# Substitutions at the interface of a nanobody with a DUF1653 domain-containing protein

A loop tryptophan was the most distinctive residue of the site on the target, a DUF1653 domain-containing protein. It lay among strands and loops bearing both hydrophobic and charged side chains. The binder was a nanobody (VHH). All structures and binding changes described here were computed, not measured.

Target sequence: MRKFEIGKTYRTGSYVFEVLKRTNKTVRVIQIQHEGRSNERRYDERTCKIQDWGDREVFFAKDVTFEA

Starting nanobody: QVQLQESGGGLVQAGGSLRLSCAASGRTSSVYEMGWFRQAPGKEREFVAAVRWSSGRAYNADSVKGRFTISRDNAKNTVSLQMNSLKPEDTAVYYCAAMSKGPTGNLRIDYWGQGTQVTVSS

The predicted pose of the binder on its target:
Amino acid sequence: MRKFEIGKTYRTGSYVFEVLKRTNKTVRVIQIQHEGRSNERRYDERTCKIQDWGDREVFFAKDVTFEA
Amino acid sequence: QVQLQESGGGLVQAGGSLRLSCAASGRTSSVYEMGWFRQAPGKEREFVAAVRWSSGRAYNADSVKGRFTISRDNAKNTVSLQMNSLKPEDTAVYYCAAMSKGPTGNLRIDYWGQGTQVTVSS
């Protein structure tokens, strides 16, 4: 099963989140805006519940899914 | 645009059952999955269950597996949530959600219902 990894980023549309920490049931993530640009910023640190969708872990944020 | 109408909430004693229903109307051709989220006082809205519209494949949060069953009726454009063995911690406002598949295959929640209160007393 694909799982979220600490230090990796996950993307949906223009949203980018980096996984800072995890437990068996949650991820702590931070949003990255303007990734790789001179005005890159990180904000909106939050904890999301991990959903087990069989072949991969998922969390919901910003009304979309992020998949491992 | 899609309109979602929820029904079936109420007060129930622990161990009891409720059945929530959500009717979708409007331009529903873009709906890929429908599901339920819930929000308890002082907590963030959390995923409960979803069903793939075309196949009926269901996904459940760990906290409700074995107790809640999501199903859909394509002819009526409805999704239902059968909630059995209810616990006080299931007390929340339950929201119906309509979700589309984004360009990368991710789900997007495009529409929310108004919410229906479920209260489980001890």
């Amino acid at each position: 099963m694909r799982k979220f990894e600490i230090g990796k980023t996950y993307r949906t549309g223009s949203y980018v989140f980096e996984v800072l920490k995890r437990t068996n049931k949650t991820v702590r993530v931070i949003q990255i805006q303007h990734e790789g640009r001179s005005n890159e910023r990180r904000y909106d640190e939050r904890t999301c519940k991990i959903q087990d969708w069989g072949d991969r872990e998922v969390f919901f944020a910003k009304d979309v899914t992020f998949e491992a | 645009q899609v309109q979602l109408q929820e029904s079936g909430g109420g007060l129930v004693q622990a161990g009891g059952s409720l059945r929530l229903s959500c009717a979708a109307s409007g331009r529903t051709s873009s709906v890929y999955e429908m599901g339920w989220f819930r929000q308890a006082p002082g907590k963030e809205r959390e995923f409960v269950a979803a069903v793939r519209w075309s196949s009926g494949r269901a996904y459940n949060a760990d906290s409700v597996k074995g107790r809640f069953t999501i199903s859909r009726d394509n002819a009526k454009n409805t999704v239902s949530l059968q909630m059995n063995s209810l616990k006080p911690e299931d007390t929340a406002v339950y929201y119906c959600a309509a979700m589309s598949k984004g360009p990368t295959g991710n789900l997007r929640i495009d529409y929310w219902g108004q919410g229906t209160q479920v209260t489980v007393s001890s």

Numbering ran sequentially along each chain, without an antibody scheme. In the starting model, target W53 met binder F47, Y59 and L107, while target F60 met binder F37, F47 and I109. The CDR3 backbone hydrogen-bonded to target D63 and T65, and binder E46 formed a salt bridge with target K49. Every substitution was in the binder, and each mutant was compared with its parent, the best design up to that point.

## CDR2 and CDR3 around target W53 and F60

Y59G removed the CDR2 tyrosine ring that rested against target W53. Predicted binding deteriorated. The mutant could not be placed reliably on the target, probably because glycine offered the tryptophan no side chain to pack against.

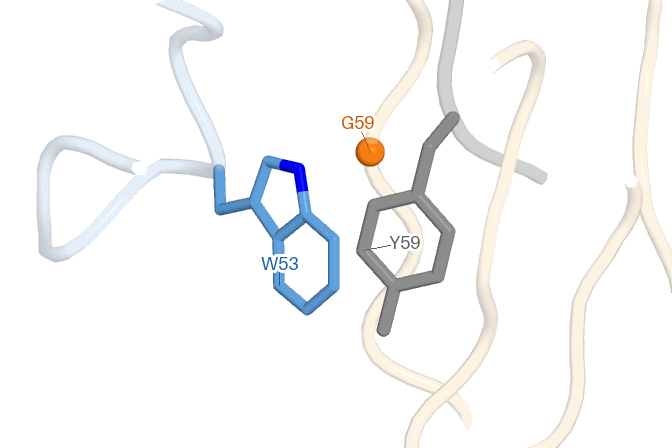
Y59G beside target W53, with the old side chain in gray, the new residue in orange and the target's residues in blue. The close-ups each come from a single predicted structure, whose polar contacts are dashed; the description keeps to bonds found in a majority of the models.

I109V shortened a CDR3 residue that contacted target F60 and D63 and shared a backbone hydrogen bond with D63. This left the modelled binder about as sticky as the parent, which was retained. The new contacts were uncertain, but valine, also branched and hydrophobic, may have served much the same role.

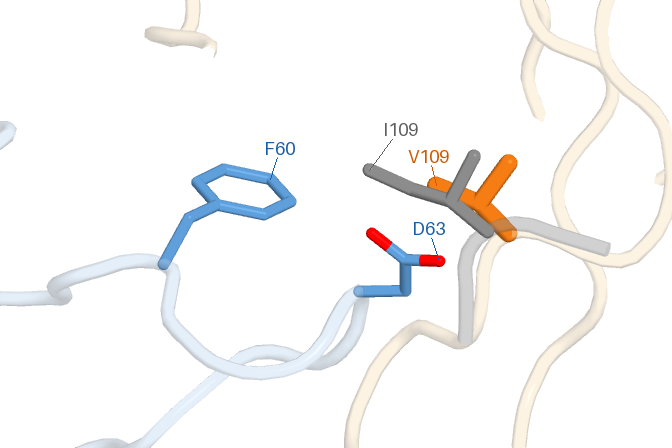
I109V with target F60 and D63.

R57Y put an aromatic ring in place of a CDR2 arginine that only grazed target W53. Once it was introduced, the predicted interaction weakened. No dependable pose emerged, and the arginine's marginal contact did not explain the loss.

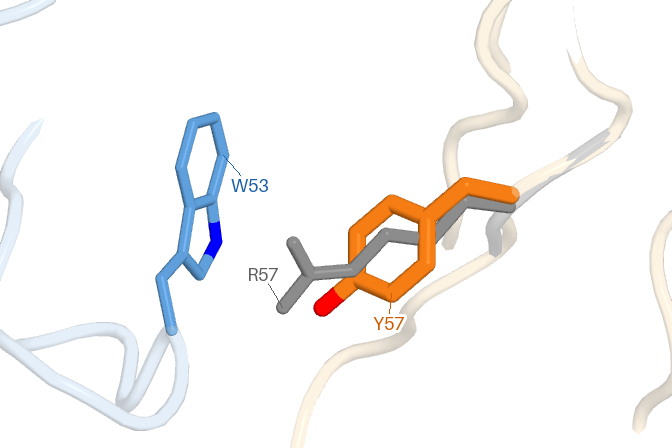
R57Y laid onto the parent's pose, with target W53.

L107F enlarged a CDR3 leucine that lay against target W53 and T65 and hydrogen-bonded to T65 through its backbone. The substitution was neutral for predicted binding and was not kept. The binder adopted a different pose, with F107 against target G13, so the tie was no evidence that phenylalanine fitted the leucine's place.

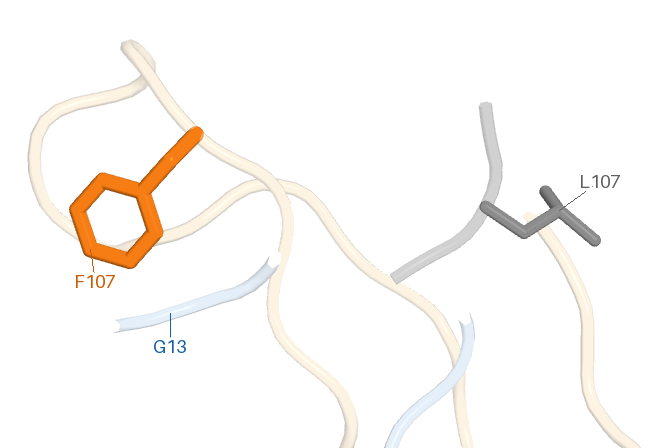
L107F near target G13, with the parent laid onto the new pose.

R57G stripped away the arginine side chain at the edge of target W53. The mutant was predicted to underperform the parent. Its placement was unresolved. Since tyrosine had also fallen short here, added flexibility was unlikely to be the whole explanation.

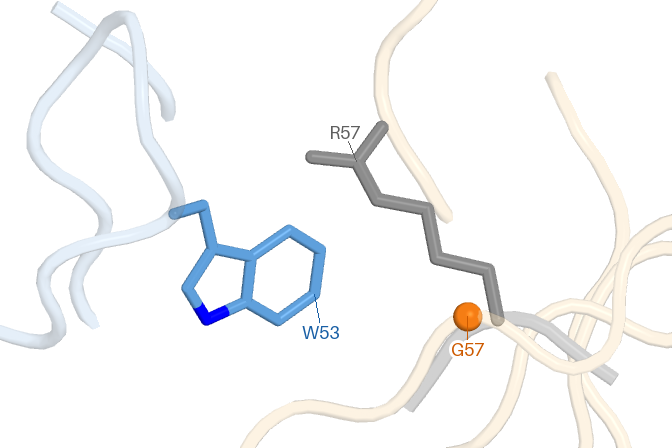
R57G with target W53.

Y59M exchanged the tyrosine on target W53 for a flexible hydrophobic chain. Computed binding deteriorated. The model settled on no clear arrangement, suggesting that hydrophobicity alone was insufficient here and that shape or rigidity also mattered.

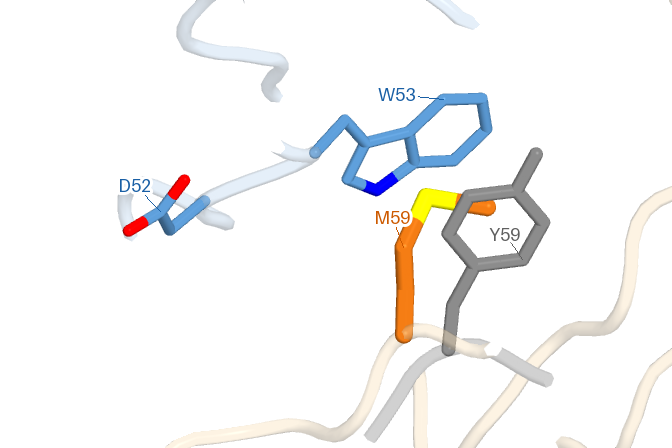
Y59M with target D52 and W53.

## CDR3 beside target V64

R108L replaced the CDR3 arginine that leaned on target V64. It rendered the binder less sticky in the prediction. No contacts could be assigned with confidence. Although leucine might seem a natural partner for valine, the arginine's reach or charge may have suited a surface that included the acidic target D63.

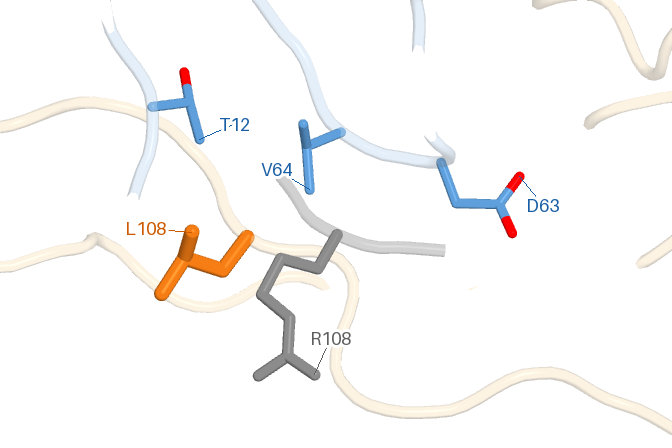
R108L with target T12, D63 and V64.

G105E and R108G together added an acid where glycine had brushed target E67 and removed the side chain on target V64. With both introduced, the modelled interaction weakened. The pose was uncertain. Repulsion from target E67 and lost packing were both plausible, but their effects could not be separated.

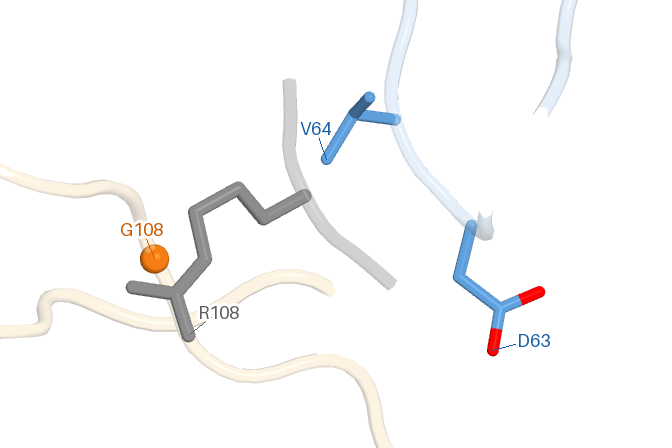
R108G laid onto the parent's pose, with target D63 and V64.

## Packing against the aromatic patch

Y59S placed a small polar residue where tyrosine had covered part of target W53. It counted as a loss for predicted binding. The complex was poorly defined, and the result suggested that a hydroxyl could not stand in for the ring's nonpolar surface.

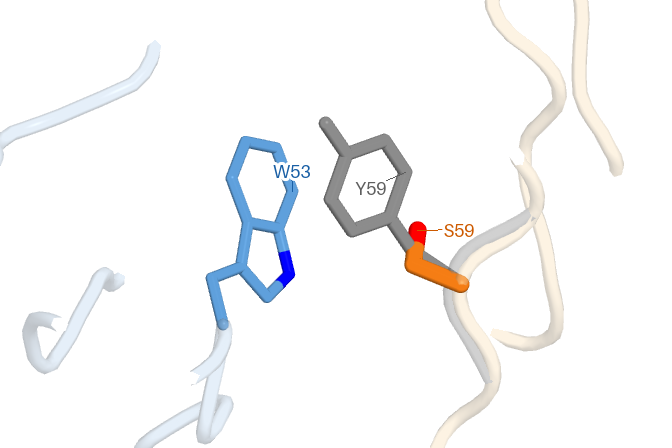
Y59S laid onto the parent's pose, with target W53.

M99T shortened a CDR3 methionine that made only glancing contact with target F60. This mutant underperformed the parent in computed binding. No reliable pose was found. The methionine may have supported the loop's shape, although its light contact left the cause open.

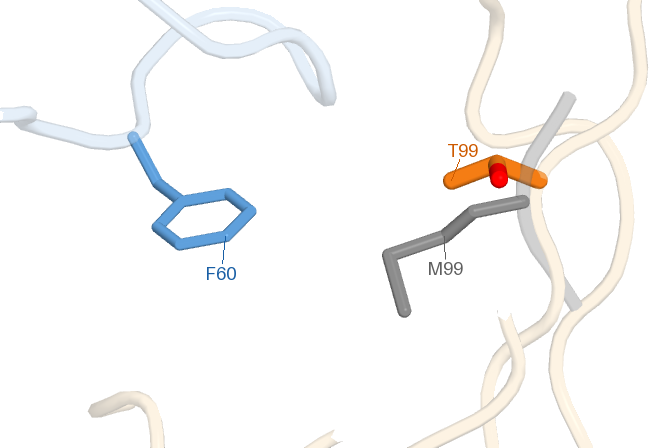
M99T laid onto the parent's pose, with target F60.

R57D and L107V reversed a charge at the fringe of target W53 and trimmed the leucine on target W53 and T65. Predicted binding remained comparable, and the parent was kept. Without a trustworthy pose, it was unclear whether both substitutions were tolerated or one offset the other.

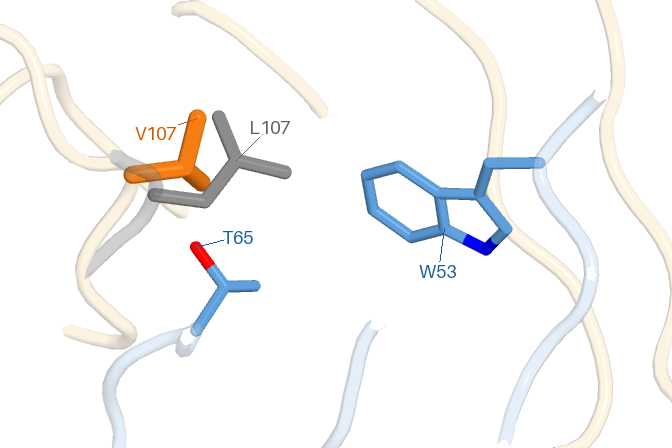
L107V laid onto the parent's pose, with target W53 and T65.

R108Y and I109Y installed adjacent tyrosines, the first at the contact with target V64 and the second at that with target F60 and D63. The pair made the modelled binder less sticky. Its geometry was unresolved. Crowding near target F60 was possible, but losing the arginine, already costly in R108L, might have been enough.

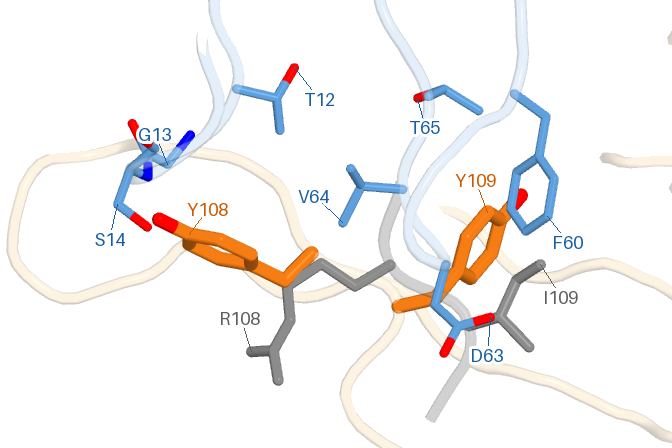
R108Y and I109Y with target residues including T12, F60, D63 and V64.

Y59I set a branched aliphatic residue in place of the tyrosine against target W53. The predicted interaction persisted essentially unaltered, and the parent stayed. Binder I59 still lay against the tryptophan. An aromatic ring thus seemed dispensable if the replacement was bulky, nonpolar and fairly rigid, a combination that glycine, serine and methionine lacked.

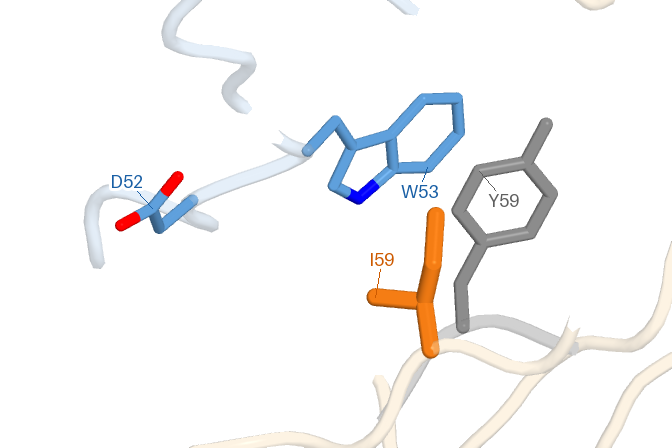
Y59I with target D52 and W53.

## The three CDR loops at the rim and core

E33A removed a CDR1 carboxylate that lay just within reach of target W53. It was a winner for predicted binding by a large margin, and the mutant became the parent. Binder A33 made no persistent contact with the target. The gain may have come from removing a charge that was costly to shield from water beside a hydrophobic patch.

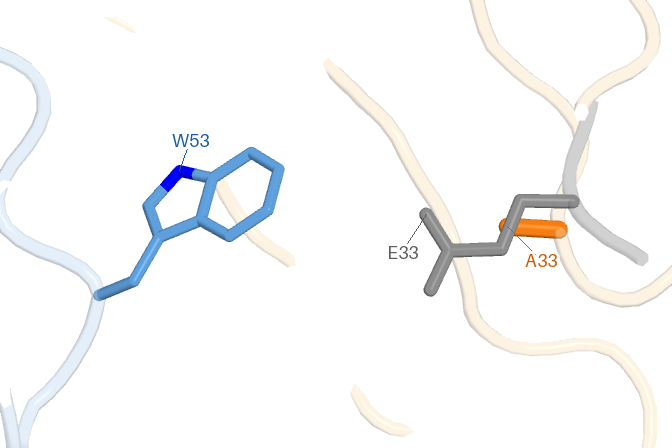
E33A with target W53.

G105Y and I109K added a ring where glycine skimmed target E67 and a positive charge where isoleucine met target F60 and D63. The mutant was predicted to fall far short of its parent. It had no well-defined pose. Lysine against target F60 was a plausible cause, although the loop might also have needed its glycine.

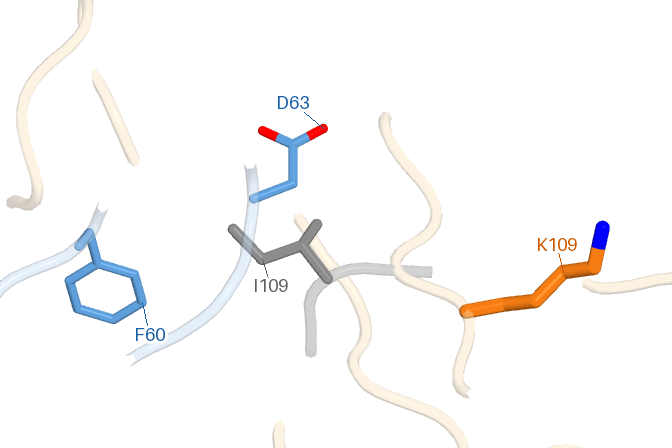
I109K laid onto the parent's pose, with target F60 and D63.

R52E reversed the charge of a CDR2 residue that had no lasting contact with the target. Predicted binding improved, and the substitution was carried forward with E33A. The glutamate made no stable contact either, so direct interactions did not explain the gain. Longer-range electrostatics or a change in loop conformation may have contributed.

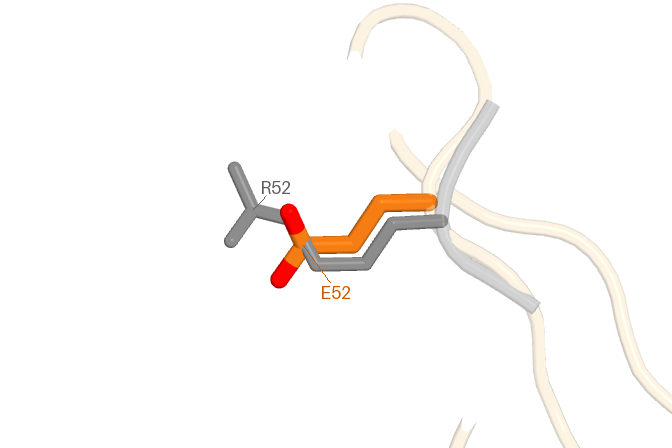
R52E, with no target residue close enough to be drawn.

G102L and T104S altered two CDR3 residues, neither of which consistently touched the target. Together they rendered the modelled binder stickier, and both joined the parent. Binder L102 lightly touched target T12, while S104 still had no regular partner. Nearby, binder N106 gained packing and a hydrogen bond with target T65, plus a hydrogen bond to the backbone of target E67. The pair may have seated the loop better, but neither could be credited alone.

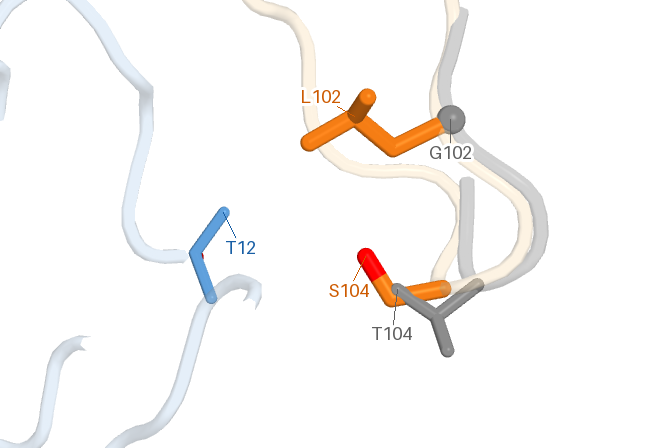
G102L and T104S with target T12.

## CDR3 along target D63 to T65

L107M and R108D changed the leucine on target W53 and T65 and the arginine on target V64. Once they were introduced, the computed interaction weakened. Binder M107 kept its contact with W53 and its backbone hydrogen bonds but lost the packing against T65. Binder D108 still met V64, and binder R57 gained a salt bridge with target D55. Poorer packing, or an acid placed near target D63, may have outweighed that bridge.

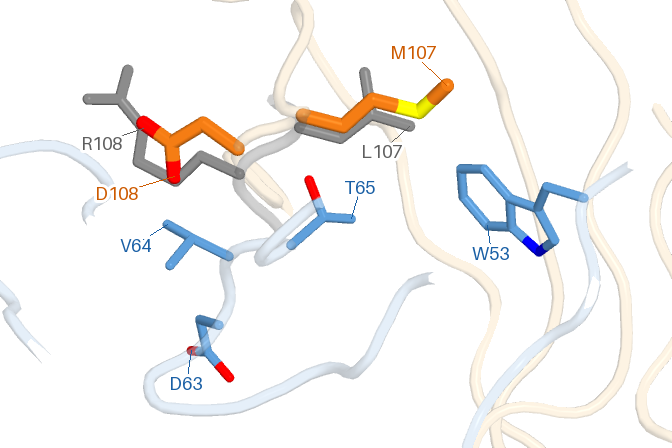
L107M and R108D with target W53, D63, V64 and T65.

L107D put a carboxylate in place of the leucine that bridged target W53 and T65. It was a heavy loss for predicted binding. The binder moved to another pose, in which D107 held no consistent contact with the target. Burying a charge against the tryptophan was probably too costly, consistent with the milder outcomes of mutants that kept this position hydrophobic.

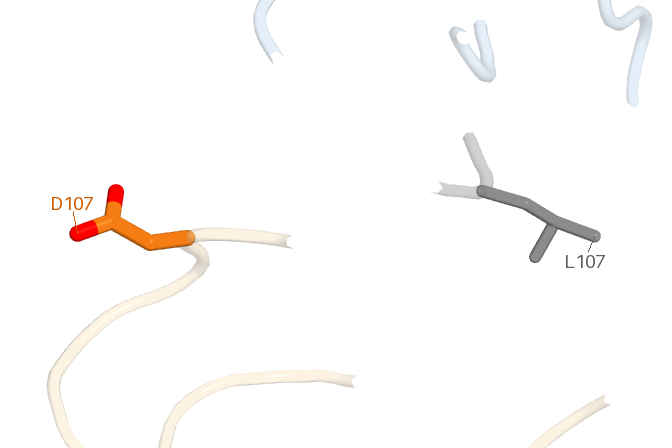
L107D with the parent laid onto the new pose and no target residue close enough to be drawn.

## The interface as a whole

The best design carried E33A, R52E, G102L and T104S. It was predicted to bind far better than the starting nanobody, and its interface was modelled with confidence.

Final nanobody: QVQLQESGGGLVQAGGSLRLSCAASGRTSSVYAMGWFRQAPGKEREFVAAVEWSSGRAYNADSVKGRFTISRDNAKNTVSLQMNSLKPEDTAVYYCAAMSKLPSGNLRIDYWGQGTQVTVSS

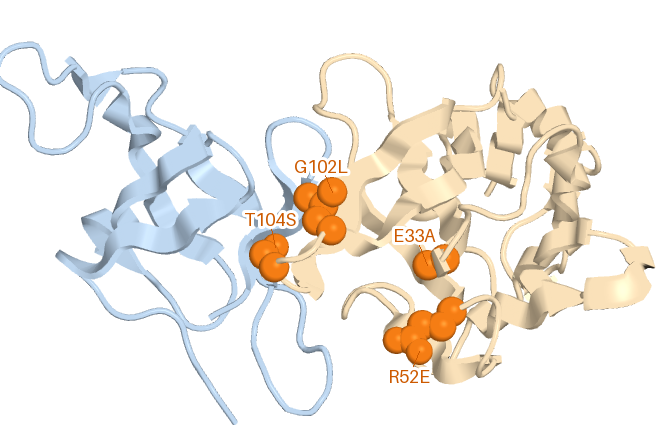
The final complex, with the target in pale blue, the binder in pale orange and side chains that differ from the start as orange spheres.

The predictions favored a hydrophobic surface over target W53 and F60, supplied by binder F37, F47, Y59, L107 and I109, together with backbone hydrogen bonds from L107 and I109 to target T65 and D63. Binder position 59 needed a bulky, fairly rigid side chain such as tyrosine or isoleucine. Leucine suited position 107, and isoleucine or valine suited 109. Around this core, binder N106 hydrogen-bonded to target T12, T65 and E67, and binder E46 paired with target K49. The roles of binder F37, E46, F47 and N106 rested on modelled contacts alone, since none was varied.

The predictions disfavored a small or flexible residue at binder position 59, an acid at 107 and, less certainly, a charge or large ring at 109. They also favored retaining binder R57, M99 and R108, although R57 lay near the like charge of target R56. The gains came from positions with little or no direct contact: alanine in place of an acid at 33, glutamate in place of arginine at 52, and the combination of L102 and S104 in CDR3.